# Mutating a nanobody against an Enterococcus killer protein

The target is the prophage maintenance system killer protein from Enterococcus.

Target sequence: MTIYLTAKDIIRTNAKVISRFSEGETIGVKEAHSLDMTIKQPSQAVFEKELYPTIYDKASILVINLVTKRPFHNGNKRTAFVAKITFLELNGYTTSFSQQEAIHFILDITVIDTPTT

Starting nanobody, numbered sequentially along the chain: DVQLVESGGGSVQAGGSLRLSCAASGKTYSISVMGWFRQAPGKEREGVAAGFELLDRTYYADSVKGRFTVSLDNAENTVYLQMNSLKPEDTALYYCAAKKTARRPYLPPGEYDYWGQGTQVTVSS

A model of the two together, with the target as the first chain:
């Protein structure tokens, strides 16, 4: 059974991402209906058939919606990346980096176009 | 790497309240879950409560549900344990612990990567 992220989960994710990596930017939901749609789409089904059947399909649509519908004032892309990793781990999948280590590396942009130690 | 420092322990009478704090420092960006554990003399360490850094979720041992509340500071890497309606059986050394991944489970101690030194809680009749 898939464990889905809630609005409260993603709101907290956005707050922590901005707090940690984007000091000074406005935290919070800009478009409440967009956020609601974003969290509900990964679990959608038509005629009892899921539209996003694999965990990776679900993670992908979550990311796409956060990036394109931009429900938050700031940090939508960073929130999308962190939410993806957290969603996968919550459902028992392992990532190459911890979610916060990977975000730290990527969201600070490449100071150097190489992996860090 | 990650250092955890507990505070707020002490002695209270049964029915009283205490609030424990755990401050995390170091590579705190690697932490996904913060947990509280306790160990009474002659007993094994047991999970008490856990909360997520990045999600709005909490988990509790059955023995403390409704009495204890875990919360995490949005602005800092600090986790709190509010302990109300304390009982003599809550007497134990209380530990803060941190887990790098969001993967289940959250109350078994073997799943945690970093540990504090503990703070004593004593509840008298």
């Amino acid at each position: 059974m898939t464990i889905y992220l809630t609005a409260k989960d993603i709101i907290r994710t956005n707050a922590k991402v901005i707090s940690r990596f984007s000091e000074g930017e406005t935290i919070g939901v800009k478009e409440a209906h967009s956020l609601d749609m974003t969290i509900k789409q990964p679990s959608q089904a038509v005629f009892e058939k899921e539209l996003y059947p694999t965990i990776y399909d679900k993670a992908s649509i979550l990311v796409i919606n956060l990036v394109t519908k931009r429900p938050f004032h700031n940090g939508n892309k960073r929130t999308a990346f962190v939410a993806k990793i957290t969603f996968l781990e919550l459902n028992g999948y392992t990532t190459s980096f911890s979610q916060q280590e990977a975000i730290h590396f990527i969201l600070d942009i490449t100071v150097i176009d190489t992996p860090t130690t | 790497d990650v250092q955890l420092v507990e505070s707020g322990g002490g002695s209270v009478q049964a029915g009283g309240s205490l609030r424990l704090s755990c401050a995390a420092s170091g590579k705190t960006y690697s932490i996904s879950v913060m947990g509280w554990f306790r160990q009474a003399p002659g007993k094994e360490r047991e999970g008490v409560a856990a909360g997520f850094e990045l999600l709005d979720r909490t988990y509790y041992a059955d023995s403390v549900k409704g009495r204890f509340t875990v919360s995490l500071d949005n602005a800092e890497n600090t986790v709190y344990l509010q302990m109300n309606s304390l009982k003599p059986e809550d007497t134990a050394l209380y530990y803060c612990a941190a887990k790098k991944t969001a993967r289940r489970p959250y109350l078994p101690p073997g799943e945690y990567d970093y540990w504090g030194q503990g703070t004593q809680v004593t509840v008298s009749s």

All structures and outcomes here are computational predictions, and none comes from an experiment.

## 1. Positions 54 and 106

With lysine in place of Leu54 and methionine in place of Tyr106, the binder ranks far lower than the starting design and has no reliable pose. Leu54, in CDR2, hydrogen-bonds through its backbone to target Thr13 and rests against target Lys16 and Gln99, while Tyr106, in CDR3, only grazes target Leu90. A positive charge beside target Lys16 is a plausible problem, though the two mutations are not tested separately.

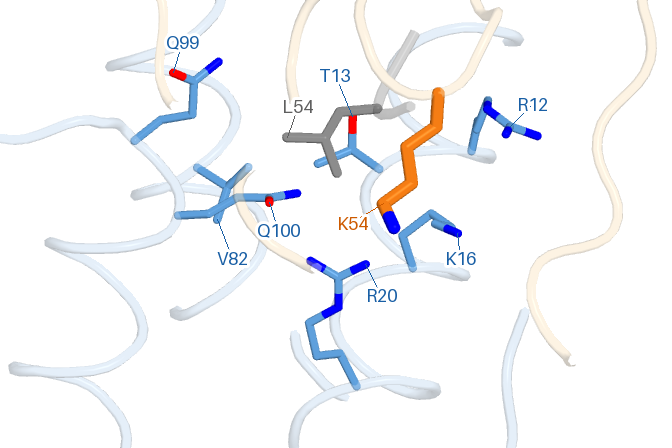
Lysine in place of Leu54, overlaid on the earlier pose, with the old side chain gray, the new one orange and target residues, including Thr13, Lys16 and Gln99, blue. Here and below, any dashes link polar atoms that lie close in one sampled model; the discussion ignores those that don't recur across predictions.

## 2. Positions 29 and 32

Valine in place of Tyr29 and aspartate in place of Ser32, both in CDR1, are predicted to destabilize the complex greatly. Tyr29 only brushes target Arg20, Gln100 and Glu101, whereas Ser32 hydrogen-bonds to target Gln99. Aspartate might disrupt that bond or be repelled by target Glu89, but the variant's placement is too uncertain to tell.

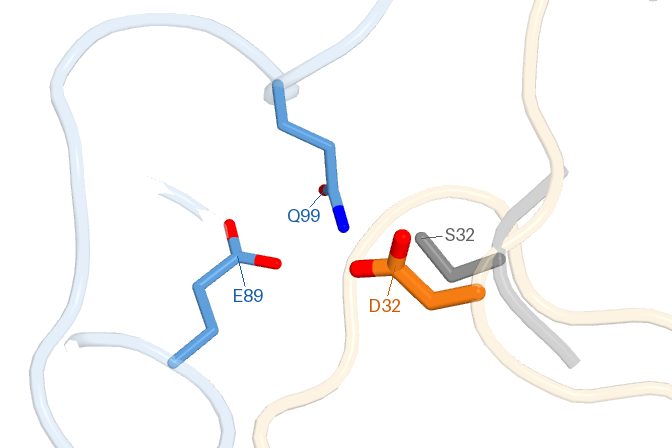
Aspartate in place of Ser32, overlaid on the earlier pose beside target Glu89 and Gln99.

## 3. Positions 29, 31, 52 and 55

This variant has arginine in place of Tyr29, phenylalanine in place of Ile31, leucine in place of Phe52 and valine in place of Leu55. It ranks far lower, with no convincing pose. The original CDR1 residues hardly touch the target, but in CDR2, Phe52 leans on target Leu90, and Leu55 nestles among target Leu5, Asp9, Thr86 and Leu90. Smaller side chains may leave that largely nonpolar patch poorly filled.

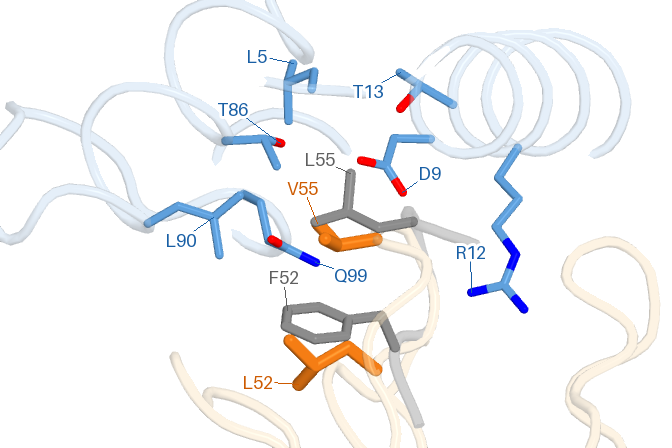
Valine in place of Leu55 and leucine in place of Phe52, with target Leu5, Asp9, Thr86 and Leu90.

## 4. Positions 29 and 102

Pairing arginine in place of Tyr29 with lysine in place of Ala102 ranks far lower and leaves the pose unresolved. Ala102, in CDR3, hydrogen-bonds to target Glu89 through its backbone. Lysine could in principle keep that bond and complement the charge, so the contacts do not explain the drop.

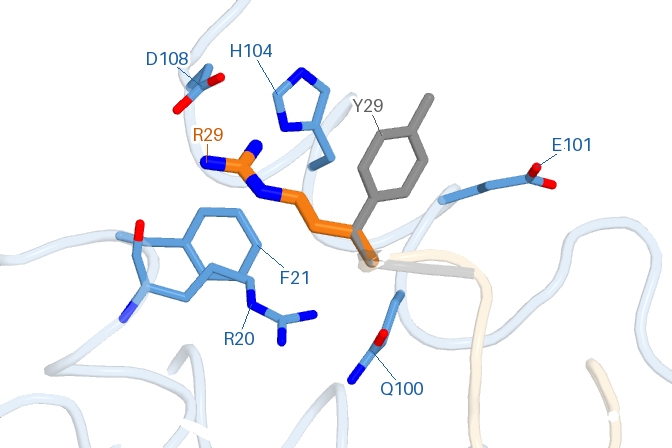
Arginine in place of Tyr29, overlaid on the earlier pose near target Arg20, Phe21, Gln100 and Asp108.

## 5. Position 55

Lysine in place of Leu55, on its own, is predicted to destabilize the complex severely. No trustworthy pose remains. Lysine might seem a good partner for target Asp9, but the leucine it replaces also contacts target Leu5, Thr86 and Leu90, and its backbone bonds to target Arg12. The likely cost is burying a charge against nonpolar side chains, close to another positive charge.

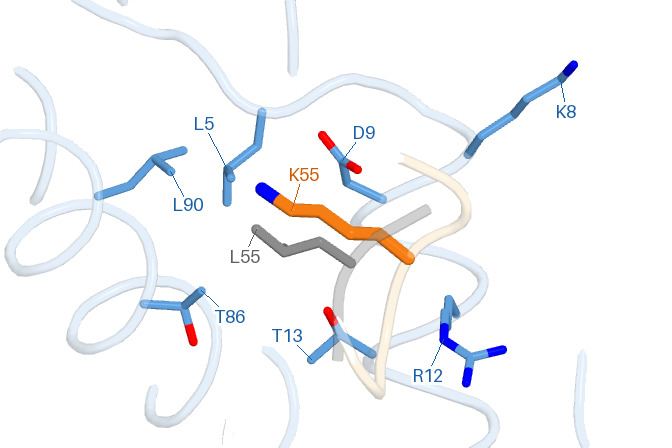
Lysine in place of Leu55, overlaid on the earlier pose among target Leu5, Asp9, Arg12, Thr86 and Leu90.

## 6. Positions 29 and 54

With arginine in place of Tyr29 and tyrosine in place of Leu54, the variant ranks higher and becomes the best design so far.

Where Tyr29 made only glancing contact, Arg29 lies against target Arg20 and Phe21, hydrogen-bonds to the backbone of that arginine and forms a salt bridge with target Asp108. Tyr54 keeps the backbone bonds to target Thr13 and the contact with Lys16, trades target Gln99 for Val82, and adds a hydrogen bond to target Arg20. Binder Glu53 also gains a salt bridge to target Arg20.

Tyrosine's ring and hydroxyl seem suited to this mixed nonpolar and polar site. Neither mutation earns the credit alone, but Arg29 is evidently compatible with a good ranking despite variants 3 and 4.

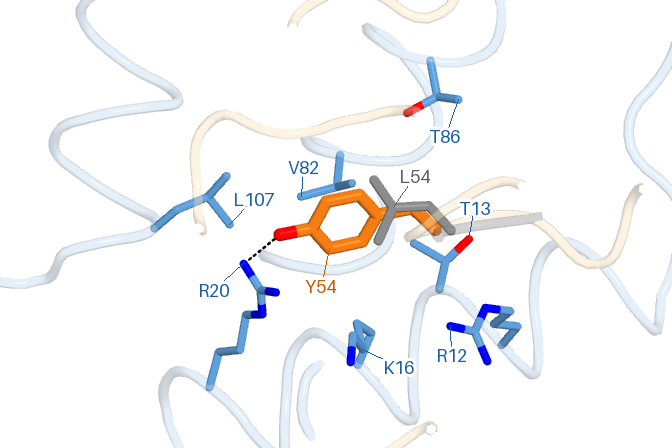
Tyrosine in place of Leu54, with target Thr13, Lys16, Arg20 and Val82.

## 7. Positions 54 and 103

Tryptophan in place of Tyr54, together with methionine in place of Arg103, ranks far lower than the best design so far and cannot be placed with confidence. Tryptophan is bulkier and lacks the hydroxyl with which Tyr54 can bond to target Arg20. Arg103, in CDR3, lies against target Glu89 and Thr94, so methionine removes a positive charge beside an acid. Either change could be responsible.

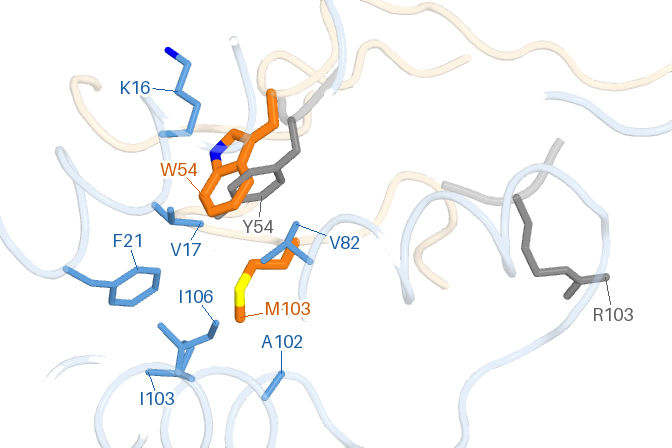
Tryptophan in place of Tyr54 and methionine in place of Arg103, with target Lys16, Val17, Phe21 and Val82.

## 8. Position 104

Proline in place of Arg104 is predicted to stabilize the complex, and it is carried forward with Arg29 and Tyr54. The arginine touched target Ile3, whereas the proline sits on target Leu90. Its compact nonpolar ring suits a leucine neighbor, and its restricted backbone may also steady CDR3.

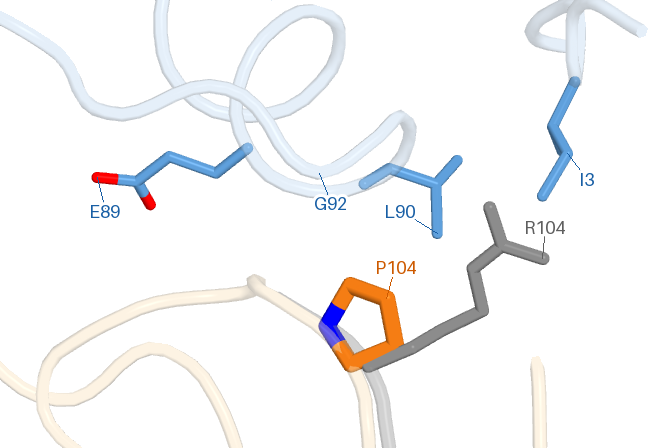
Proline in place of Arg104, with target Ile3, Glu89, Leu90 and Gly92.

## 9. Positions 28 and 56

Next come tyrosine in place of Thr28 and lysine in place of Asp56. The variant ranks far lower and finds no dependable pose. Thr28, in CDR1, bonds through its backbone to target Arg20. Asp56, in CDR2, rests against target Lys8 while its backbone bonds to target Asp9. Reversing its charge probably brings repulsion from target Lys8 and Arg12, although the added bulk at position 28 may contribute.

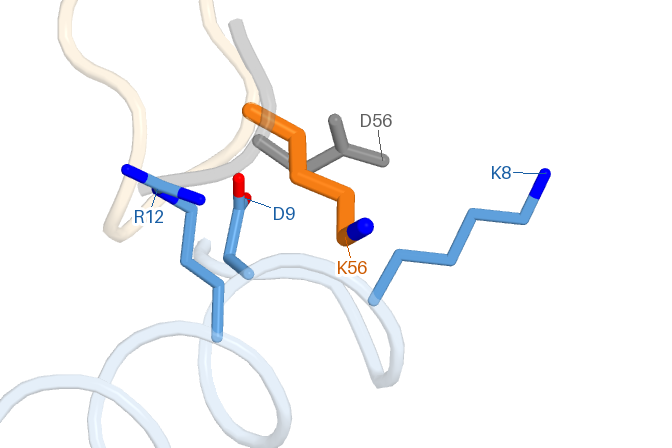
Lysine in place of Asp56, overlaid on the earlier pose beside target Lys8, Asp9 and Arg12.

## 10. Positions 31 and 55

Leucine in place of Ile31 and aspartate in place of Leu55 are predicted to destabilize the complex sharply, leaving its geometry uncertain. Ile31 only skims target Arg20, so suspicion falls on position 55. Aspartate there would give up nonpolar contact with target Leu5 and Thr86 and put an acid beside target Asp9. Together with variant 5, this suggests that neither charge suits the site.

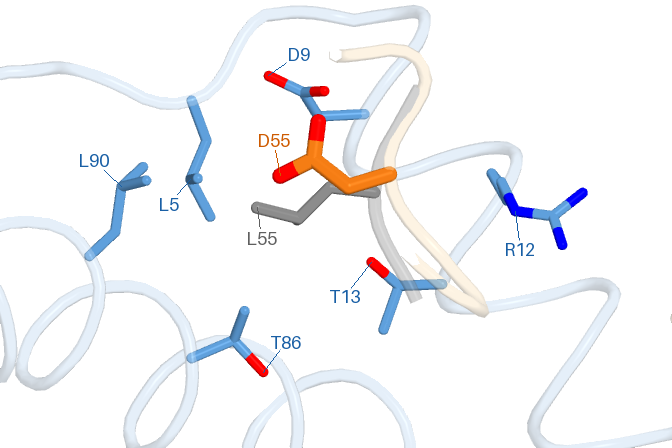
Aspartate in place of Leu55, overlaid on the earlier pose among target Leu5, Asp9, Thr86 and Leu90.

## 11. Position 52

Leucine in place of Phe52 ranks about the same, so the best design so far is unchanged. The backbone bond to target Arg12 survives, while the contact with target Leu90 goes. Perhaps in compensation, binder Glu53 gains a salt bridge to target Arg12, and the backbone of binder Arg29 bonds to target Arg20. The aromatic ring appears dispensable here.

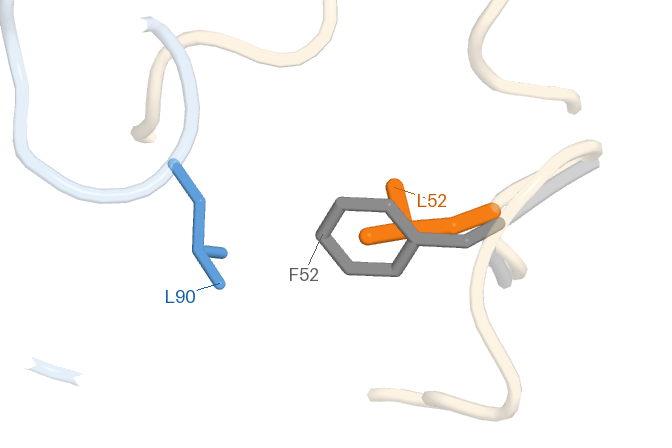
Leucine in place of Phe52, beside target Leu90.

## 12. Positions 52 and 104

A variant with aspartate in place of Phe52 and tyrosine in place of Pro104 ranks far lower, without a credible pose. Both original residues rest on target Leu90. Aspartate would bring charge to that nonpolar spot, and tyrosine would add bulk while releasing proline's hold on the loop. Their effects cannot be separated.

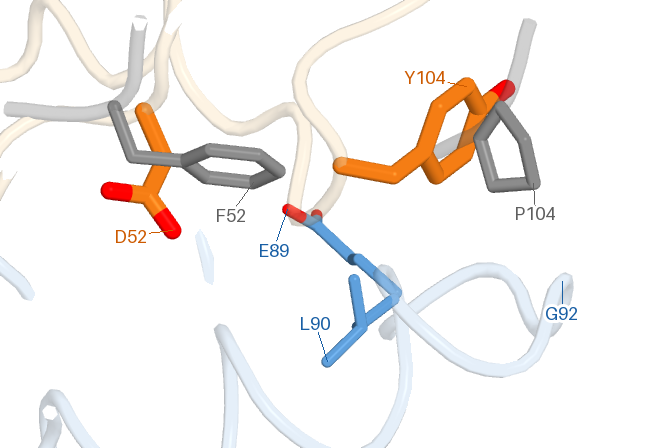
Tyrosine in place of Pro104 and aspartate in place of Phe52, overlaid on the earlier pose near target Glu89, Leu90 and Gly92.

## 13. Positions 30, 52, 100 and 108

Here the mutations are isoleucine in place of Ser30, leucine in place of Phe52, arginine in place of Lys100 and isoleucine in place of Pro108. Together they are predicted to stabilize the complex, and all four are kept.

Neither Ser30 nor Lys100 had a lasting contact. Now Ile30, in CDR1, lies against target Gln99 and Ile103, and Arg100, in CDR3, also reaches target Gln99. Leu52 comes with the same contact changes as in variant 11, and binder position 108 still has no steady partner. Since Leu52 alone was neutral, the new packing around target Gln99 is the likeliest explanation, though no variant isolates it.

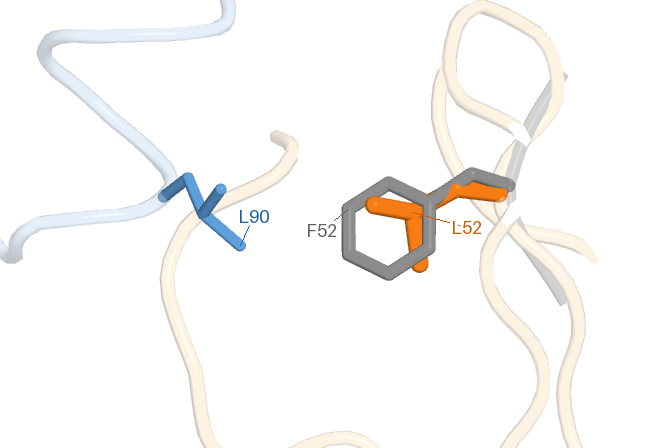
Leucine in place of Phe52, shown with target Leu90.

## 14. Positions 56, 57, 100 and 106

This variant combines glutamate in place of Asp56, lysine in place of Arg57, asparagine in place of Arg100 and glutamine in place of Tyr106. It ranks lower and is set aside.

Glu56 keeps the aspartate's contacts and also touches target Arg12. Lys57 retains the salt bridge to target Asp9 and reaches target Leu90, but loses arginine's hydrogen bond to the backbone of target Tyr4. Asn100 stays on target Gln99 and adds a backbone bond to it, while Gln106 remains marginal.

Elsewhere, binder Asp73, Asn77 and Thr101 gain hydrogen bonds to target Arg12, Arg20 and Glu89, respectively, and binder Asn74 loses its bond to target Ser19. The lost bonds may matter more than the new ones, but the contacts give no clear answer.

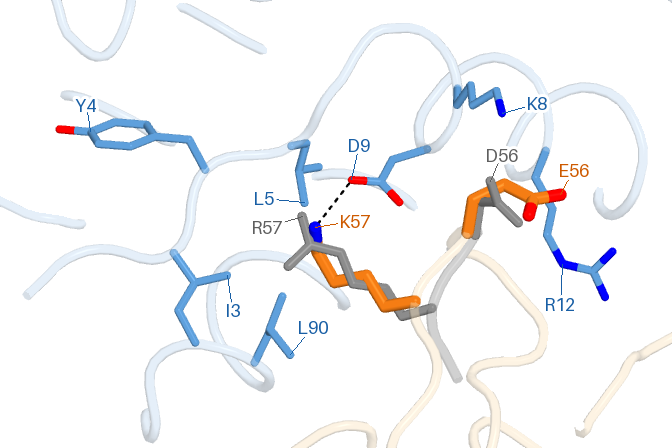
Lysine in place of Arg57 and glutamate in place of Asp56, with target Tyr4, Lys8, Asp9, Arg12 and Leu90.

## 15. Position 52

Valine in place of Leu52 leaves the ranking essentially unchanged and is not adopted. Val52 loses the backbone bond to target Arg12, and binder Glu53 loses its salt bridge to target Arg20. Meanwhile, binder Leu72 and the backbone of Leu55 pick up target Arg12, and binder Tyr54 settles against target Thr13. These shifts appear to balance.

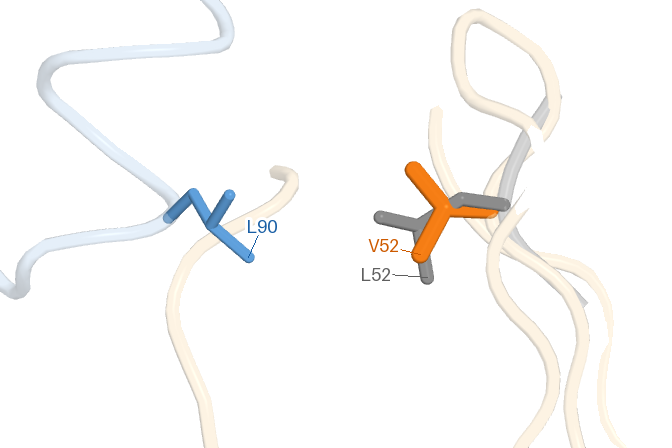
Valine in place of Leu52, beside target Leu90.

## The final design and what this target wants

The best design overall is variant 13, which ranks far higher than the start and has a confidently predicted interface. Its new residues are Arg29, Ile30, Leu52, Tyr54, Arg100, Pro104 and Ile108.

Final sequence: DVQLVESGGGSVQAGGSLRLSCAASGKTRIISVMGWFRQAPGKEREGVAAGLEYLDRTYYADSVKGRFTVSLDNAENTVYLQMNSLKPEDTALYYCAAKRTARPPYLIPGEYDYWGQGTQVTVSS

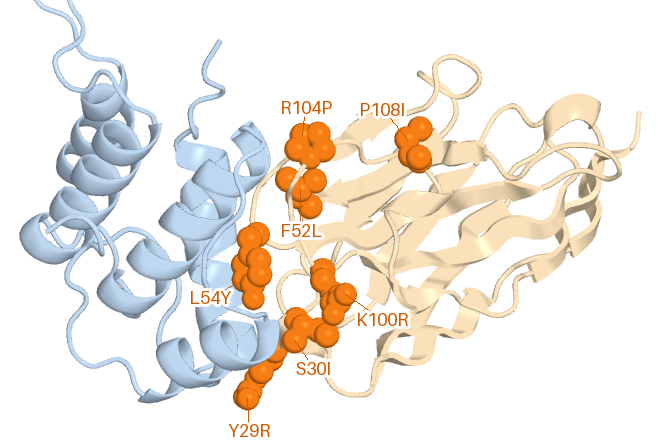
The whole final complex, with the target pale blue, the binder pale orange and side chains that differ from the start as orange spheres.

The predictions favor an interface centered on CDR2. Binder Glu53 pairs with the target's basic Arg12, Lys16 and Arg20, and binder Tyr54 combines packing with hydrogen bonding. Binder Leu55 fills the patch at target Leu5 and Thr86, Asp56 offers an acid to target Lys8, and Arg57 bridges target Asp9 and Tyr4. Position 52 accepts phenylalanine, leucine or valine, all nonpolar.

Around that center, the favored binder has Arg29 on target Arg20 and Phe21, nonpolar Ile30 and long Arg100 at target Gln99, Arg103 beside target Glu89, and compact Pro104 on target Leu90. Framework residues 73 to 76 add mostly backbone bonds. Among the retained mutations, only Pro104 shows a gain on its own.

The clearest thing to avoid is charge at binder position 55. On weaker evidence, because each came with other mutations, the predictions also disfavor lysine at 54, 56 or 102, tryptophan at 54, and aspartate at 32 or 52.